Mutating a minibinder against pyruvate synthase

The target was pyruvate synthase, or possibly one domain of it: MREIRFHGRGGQGAVTAAELLAVAAFYDGKYSQAFPFFGVERRGAPVTAFARIDDKFIRIRSQIYEPDYIIVQDASLLDAVNVSEGLKQNGEIIINTEKTAAEIRPKLKLKKEAKVYTVNATKVALDVLGVPIVNTAMLGALACATKEVTLDSIKKAIEKRFPEKLAVKNIKAVEEAYRQMKE

The starting binder was: HEELFRELRRRVQEVVDSARPRDRGRVGLFADELVNFLALLVYAVPPEYDEEEMRADVRKYVRDLGGGLRREDADALLEAALDFVRRVFQ

In silico complex, binder last:
């Protein structure tokens, strides 16, 4: 079982990102679920979403306390929320920031085996979509860093979720973030 | 389009505030996702969209993804979104 926690602000599409990941996992032949944590409904406030992925049927419906992967869509959350809380010893965290992983790691309370990745998903979204909606780009980074789902399955999930014209743009954002993560 | 998005946000917030207290979290999260979807339609794909095509995609989005909401709340959010689309093309 792999457990993923998404951190964003209201209006940043963290729930959509978790849902797309779950659909991508389904296209890769896995069992999956996605759900939000209901807390604050105000725009700009912290929002949490969850996904589970497993080779076996998932019976658990509880909140995720010890994620394998953490996705942080807005780096300003590092000052407001303990985004790394409960990350497993060999867990991975991916942060939308222009800063390097080396610059970010001291700001996090991580176990020494935990991996930190960064991607400037905001720049990718602005260049490709014309708006700073980073959720699809962050999935590209996640696919590259963790290999948990394939890039092709993320593309299929996007094609199902969005009208064709919008899906083409979001796929380009996913591909660019994937490419930058490989570098 | 900033003024239209400010008005849209005001209208969707009214729907959230009018929802049953137990539903406000779910309605608010979907309202945020709907506003993001509208921003993508307006900024990511002009000029290839006409009003009728955009309205159809908005209806489909709310129908496909708003199923966890009470009908009243989903319909109010859809109405706000369709009014926004109308104003974008005027």
């Amino acid at each position: 079982m792999r457990e993923i926690r998404f951190h964003g602000r209201g209006g940043q599409g963290a729930v959509t990102a978790a849902e797309l990941l779950a659909v991508a996992a389904f296209y890769d032949g896995k069992y999956s679920q996605a759900f939000p944590f209901f807390g604050v409904e105000r725009r700009g406030a912290p929002v949490t979403a969850f996904a589970r992925i497993d080779d076996k049927f998932i019976r658990i419906r509880s909140q995720i306390y010890e994620p394998d992967y953490i996705i942080v869509q807005d780096a300003s959350l590092l000052d407001a929320v303990n985004v790394s809380e409960g990350l497993k010893q060999n867990g991975e965290i991916i942060i939308n920031t222009e800063k390097t992983a080396a610059e970010i790691r001291p700001k996090l309370k991580l176990k020494k085996e935990a991996k930190v990745y960064t991607v400037n998903a905001t720049k990718v979204a602005l260049d490709v979509l014309g708006v700073p909606i980073v959720n699809t780009a962050m999935l590209g980074a996640l696919a590259c860093a963790t290999k948990e789902v394939t890039l092709d399955s993320i593309k299929k999930a996007i094609e199902k979720r969005f009208p064709e014209k919008l899906a083409v743009k979001n796929i380009k954002a996913v591909e660019e973030a994937y490419r930058q993560m490989k570098e | 389009h900033e003024e239209l998005f400010r008005e849209l946000r005001r209208r969707v917030q009214e729907v959230v505030d009018s929802a049953r207290p137990r539903d406000r979290g779910r309605v608010g999260l979907f309202a945020d996702e709907l506003v993001n979807f509208l921003a993508l339609l307006v900024y990511a794909v002009p000029p290839e969209y006409d009003e009728e095509e955009m309205r159809a995609d908005v209806r489909k989005y709310v129908r496909d993804l708003g199923g966890g909401l009470r009908r009243e709340d989903a319909d109010a959010l859809l109405e706000a979104a369709l009014d926004f689309v109308r104003r974008v093309f005027q």

All structures and outcomes here were computed, and none was checked by experiment.

The first variant made three mutations in binder helix 2, Arg26 to Lys, Glu33 to Pro and Tyr43 to Phe, and was predicted to be severely damaging. In the starting design, which served as the template, Arg26 grazed target Phe38, Glu33 hydrogen-bonded to target Thr16, and Tyr43 lay against target Val131. The variant had no reliable bound model. Proline cannot make that hydrogen bond and disrupts helices, making it a plausible but unproven culprit.

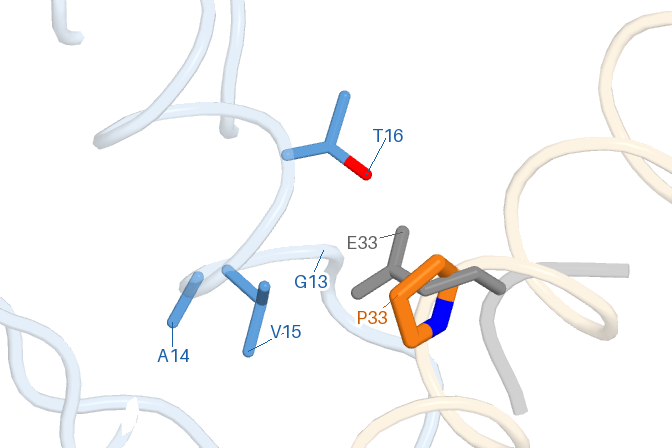
Glu33 to Pro near target Val15 and Thr16, with the old side chain gray, the new one orange and target residues blue. The close-ups each come from a single predicted structure, whose polar contacts are dashed; only those that persist from model to model count as bonds in the text.

Asp32 to Lys, Glu33 to Leu and Tyr43 to Leu together were predicted to be highly deleterious, leaving the binder's placement uncertain. Asp32 had hydrogen-bonded to the backbone of target Gly11. Neither lysine nor leucine can accept a side-chain hydrogen bond, so the polar links to target Gly11 and Thr16 were probably forfeited.

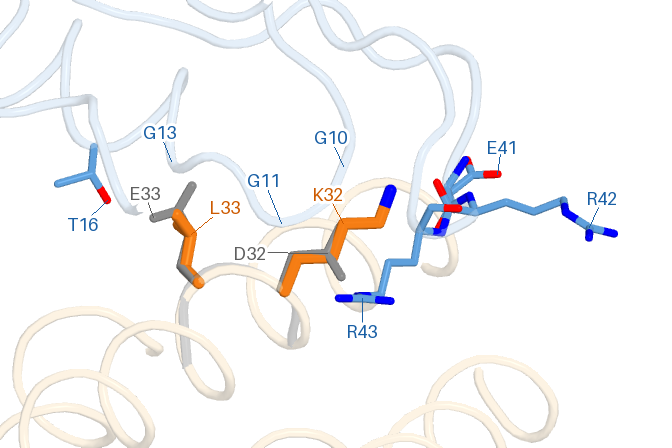
Glu33 to Leu and Asp32 to Lys, overlaid on the template's pose near target Gly11, Thr16 and Arg43.

Combining Gly25 to Arg, Asn36 to His and Val45 to Tyr in helix 2 was predicted to be very damaging. Arg25 gained a salt bridge to target Glu41, and His36 a hydrogen bond to target Asn135. However, Asn36's bond to the target Gly11 backbone disappeared, Tyr45 lacked valine's contact with target Leu166, and binder Leu40 and Ala44 left target Leu129. The new polar contacts apparently could not compensate.

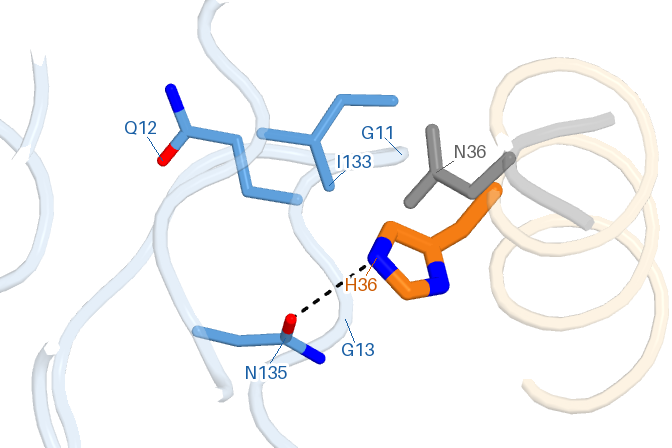
Asn36 to His beside target Gly11, Gln12, Gly13, Ile133 and Asn135.

Ala44 to Asp alone was predicted to be strongly deleterious, and no dependable complex emerged. This helix 2 alanine had nestled against target Leu129 while its backbone hydrogen-bonded to target Lys169. A larger, charged group probably fitted poorly against the leucine, despite the nearby lysine.

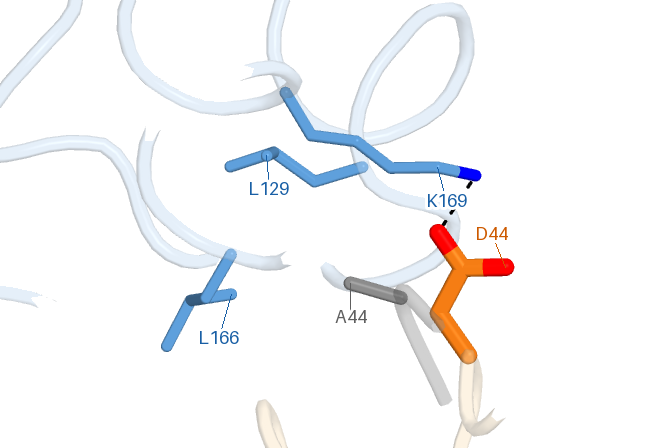
Ala44 to Asp among target Leu129, Leu166 and Lys169.

In helix 3, Asp57 to Tyr was predicted to be damaging. Both residues rested on target Pro163, but binder Tyr49 picked up contacts with that proline and the target Lys165 backbone, while binder Glu53 lost its salt bridge to Lys165. The bulky ring may have rearranged its neighbors at that bridge's expense.

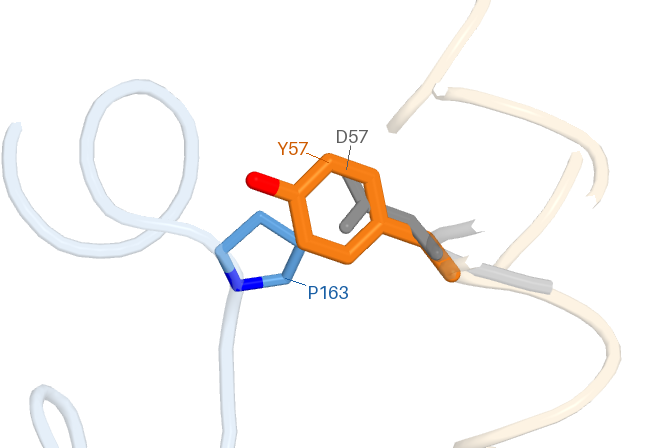
Asp57 to Tyr against target Pro163.

Reversing a helix 3 charge with Glu53 to Lys was predicted to be severely deleterious. No trustworthy bound arrangement was found, presumably because the attraction to target Lys165 had become a repulsion.

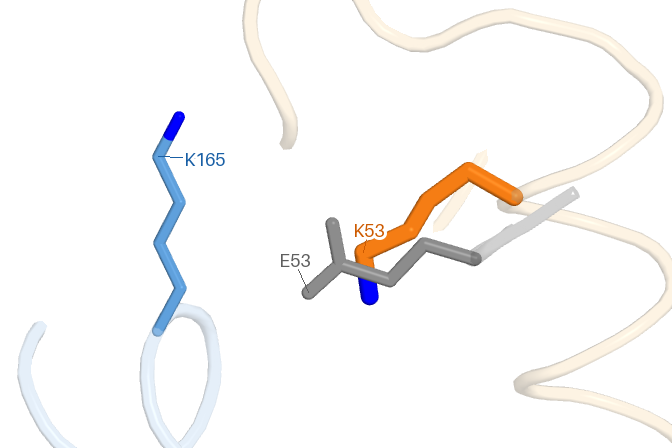
Glu53 to Lys facing target Lys165.

Asp50 to Thr, in the loop between binder helices 2 and 3, was predicted to be neutral. Neither residue consistently touched the target, and the template stayed unchanged.

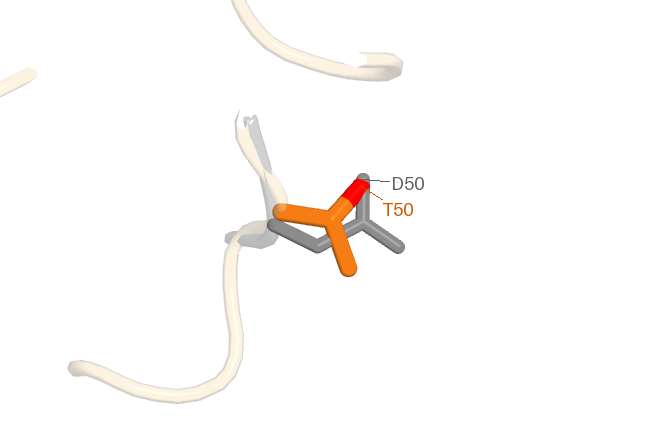
Asp50 to Thr, with no target residue close enough to draw.

A variant carrying Leu29 to Val, Glu33 to His and Tyr49 to Asp was predicted to be highly damaging and could not be placed reliably. Leu29 in helix 2 had covered target Pro36, Phe38 and Val47, and loop residue Tyr49 had leaned on target Lys165. Shortening both may have cost packing, and Glu33's bond to target Thr16 was also at risk.

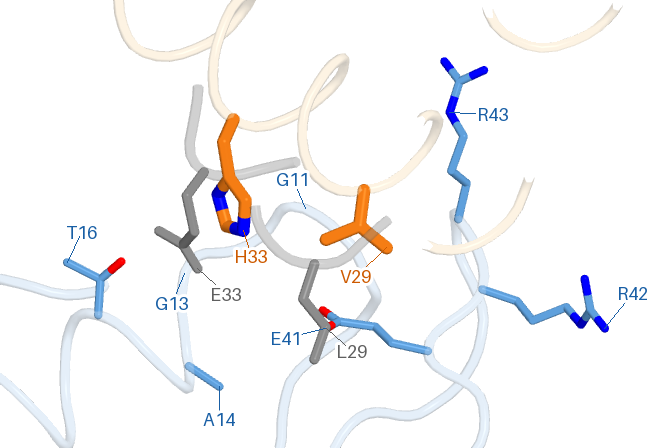
Leu29 to Val and Glu33 to His near target Gly11, Thr16 and Glu41.

Asn36 to Gly, Asp57 to Glu and Tyr61 to Phe were jointly predicted to be deleterious. In helix 3, Glu57 still met target Pro163, and Phe61 brushed target Arg161 as the tyrosine had. Gly36 hardly reached target Gly11 or Ile133, and both it and binder Asp32 lacked the hydrogen bonds to the Gly11 backbone, which seems the likeliest cost.

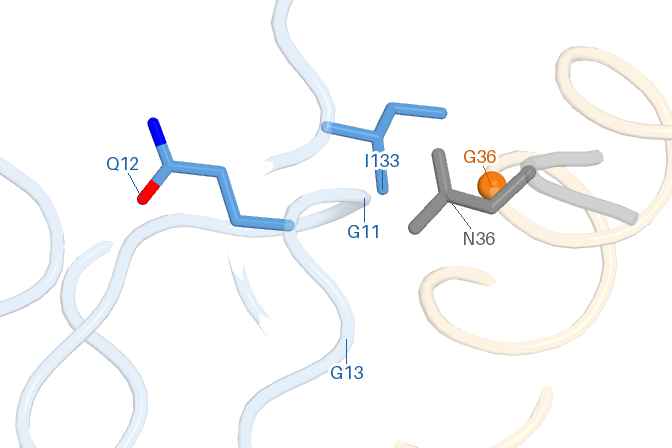
Asn36 to Gly beside target Gly11 and Ile133.

On its own, Glu33 to Arg was predicted to be very damaging, with no credible docked structure. Arginine cannot replace glutamate as a hydrogen-bond acceptor for target Thr16, and it would bring positive charge near target Arg161. Either could explain the result.

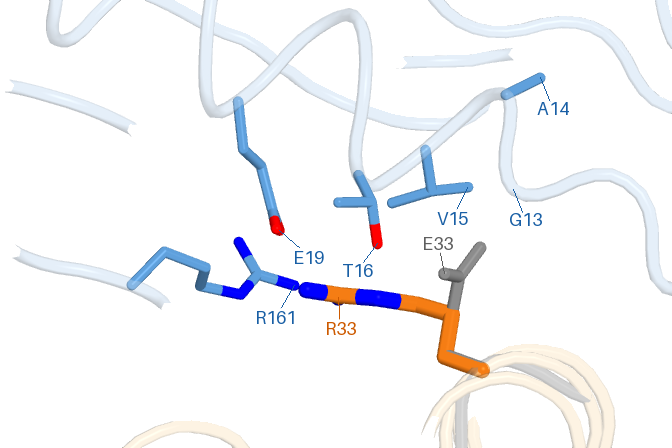
Glu33 to Arg, overlaid on the template's pose near target Thr16, Glu19 and Arg161.

Ser18 to Arg, Arg22 to Glu and Leu65 to Gln together were predicted to be strongly advantageous, and this variant became the template. Positions 18 and 22, in helices 1 and 2, had no lasting target contact before or after. In helix 3, Gln65 kept leucine's packing on target Arg161 and added a hydrogen bond, as suits an amide beside a guanidinium group. Binder Leu29 also reached target Val15, and binder Tyr61 settled on target Phe162. Gln65 is an appealing explanation, but it was never tested alone.

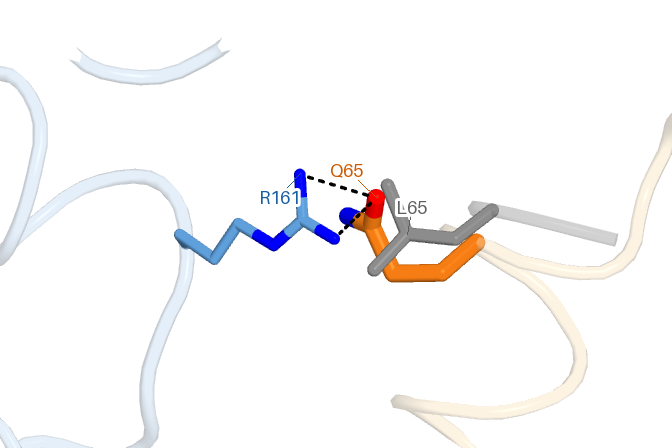
Leu65 to Gln beside target Arg161.

Against this new template, Val45 to Ile, Glu48 to Lys and Glu53 to Ile were predicted to be severely deleterious. Ile45 retained valine's contacts with target Lys165 and Leu166. Both glutamates had engaged Lys165, but their replacements did not, and binder Tyr49 let go of it too. Stripping negative charge from around that lysine probably did the harm.

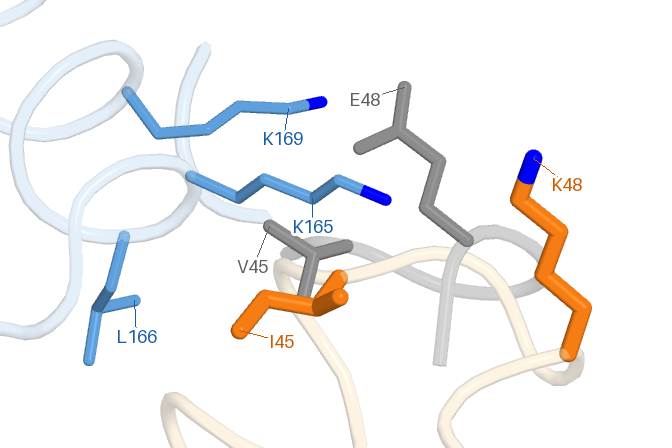
Val45 to Ile and Glu48 to Lys near target Lys165, Leu166 and Lys169.

The combination of Ala44 to Tyr, Tyr49 to Leu and Asp57 to Met was predicted to be highly damaging and gave no convincing complex. The original residues had touched target Leu129, Lys165 and Pro163, respectively. Ala44 sat close enough for a backbone-to-backbone hydrogen bond with Leu129, so a tyrosine may have lacked room, though the other mutations could have contributed.

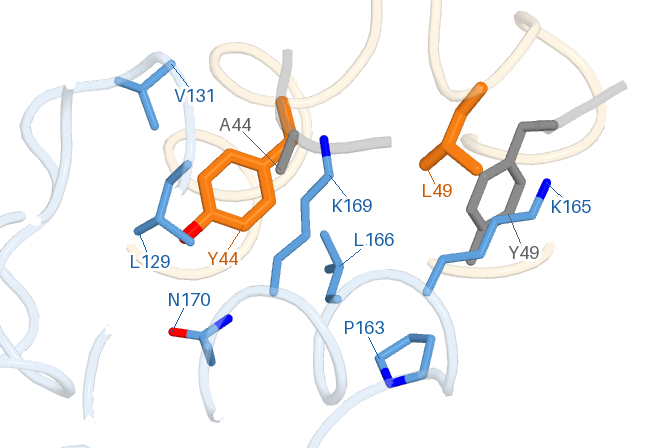
Ala44 to Tyr and Tyr49 to Leu near target Leu129, Pro163, Lys165 and Lys169.

Arg55 to Ala in helix 3 was predicted to be tolerated, with no real gain, and was not kept. Neither residue engaged the target. Binder Arg26 gained packing on target Phe38, while binder Ala44 lost its backbone bond to target Leu129.

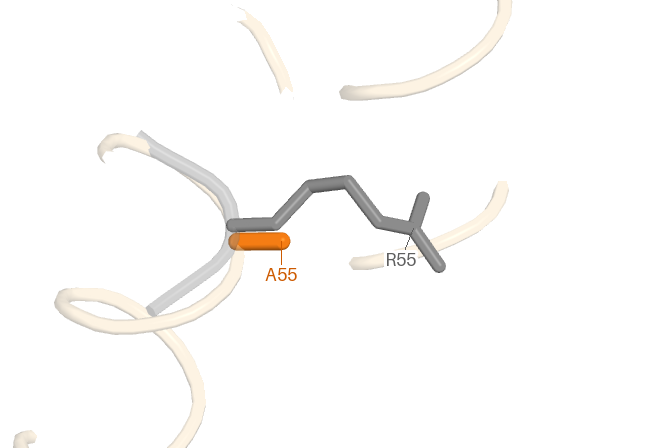
Arg55 to Ala, with no target residue within drawing range.

Introducing Ala39 to His, Tyr43 to Leu and Tyr61 to His was predicted to be strongly deleterious. In helix 2, His39 pressed on target Ile133, which alanine had only skimmed, and Leu43 still met target Val131, but His61 lost the packing on target Phe162. Binder Glu33 traded its bond to target Thr16 for a salt bridge with target Arg161, and binder Leu29 and Leu40 left target Val15 and Leu129, respectively. These scattered losses suggest that helix 2 shifted.

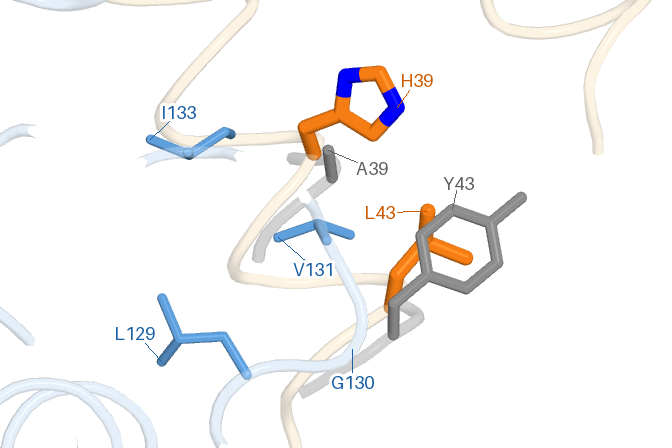
Tyr43 to Leu and Ala39 to His near target Leu129, Val131 and Ile133.

The single mutation Asp32 to Ala was predicted to be very damaging. In this template, the aspartate both hydrogen-bonded to the target Gly11 backbone and formed a salt bridge with target Arg43. Alanine did neither, and distant contacts with target Val15, Leu129 and Phe162 also went, suggesting that the carboxylate helped position the whole binder.

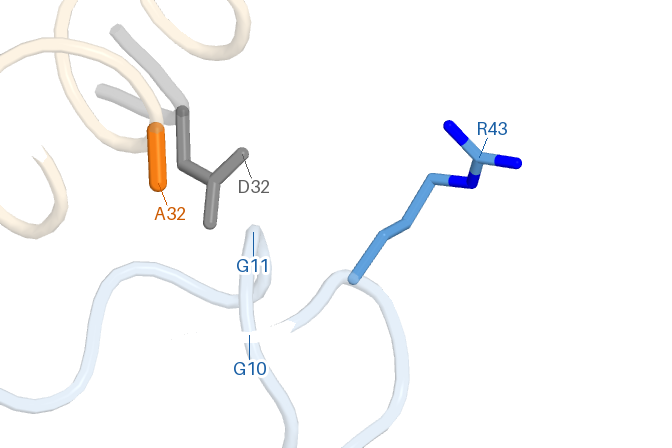
Asp32 to Ala near target Gly10, Gly11 and Arg43.

Pro46 to Leu in helix 2 was predicted to be beneficial and was carried forward. Neither residue had a steady target contact, and the backbone hydrogen bonds from binder Ala44 and Glu48 to target Lys169 and Lys165 were lost, so the contacts did not explain the gain. Removing a proline may have relaxed the end of the helix.

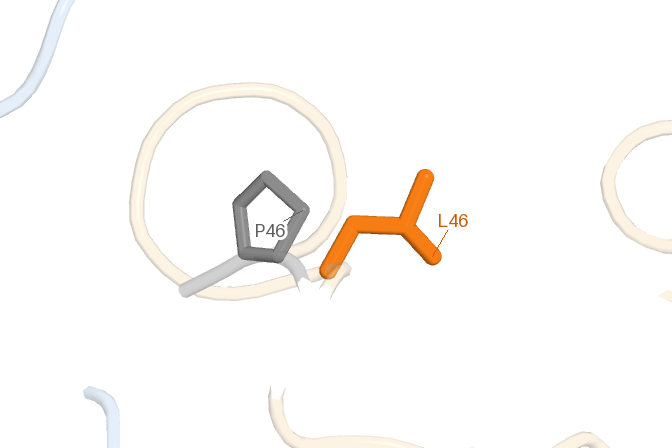
Pro46 to Leu, with no target residue near enough to show.

The best design, with a confidently modelled interface and a large predicted advantage over the start, carried Ser18 to Arg, Arg22 to Glu, Pro46 to Leu and Leu65 to Gln: HEELFRELRRRVQEVVDRARPEDRGRVGLFADELVNFLALLVYAVLPEYDEEEMRADVRKYVRDQGGGLRREDADALLEAALDFVRRVFQ

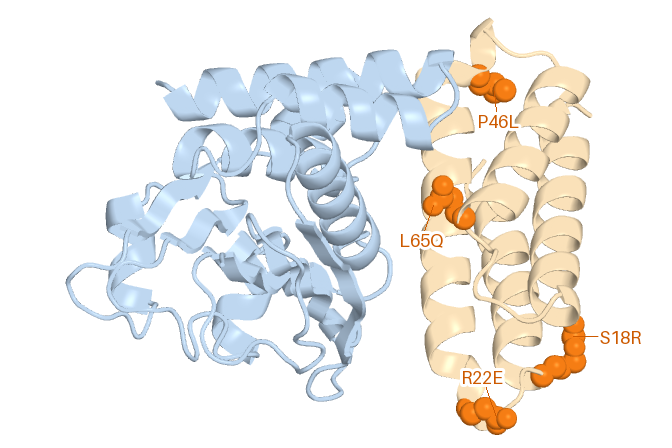
The final complex, with the target pale blue, the binder pale orange and the mutated side chains as orange spheres.

For this target, the predictions favored polar anchors on binder helix 2: Asp32 and Asn36 bonding to the target Gly11 backbone, and Glu33 to target Thr16. Around them, the models kept hydrophobic binder side chains, with Leu29 on target Val15, Pro36 and Phe38, Phe37 on Phe162, Pro163 and Leu166, Leu40 on Leu129, Ile133 and Leu166, and Tyr43 on Val131. Binder position 44 appeared to need a small, uncharged residue against target Leu129.

The target's basic residues were best served by binder Glu53 pairing with Lys165, flanked by Val45, Glu48 and Tyr49, and by Tyr61 and Gln65 hydrogen-bonding to Arg161. The predictions argued against positive charge at binder positions 33 and 53, losing the carboxylate at 32, a bulky ring at 57, and gaining new contacts at the expense of these anchors.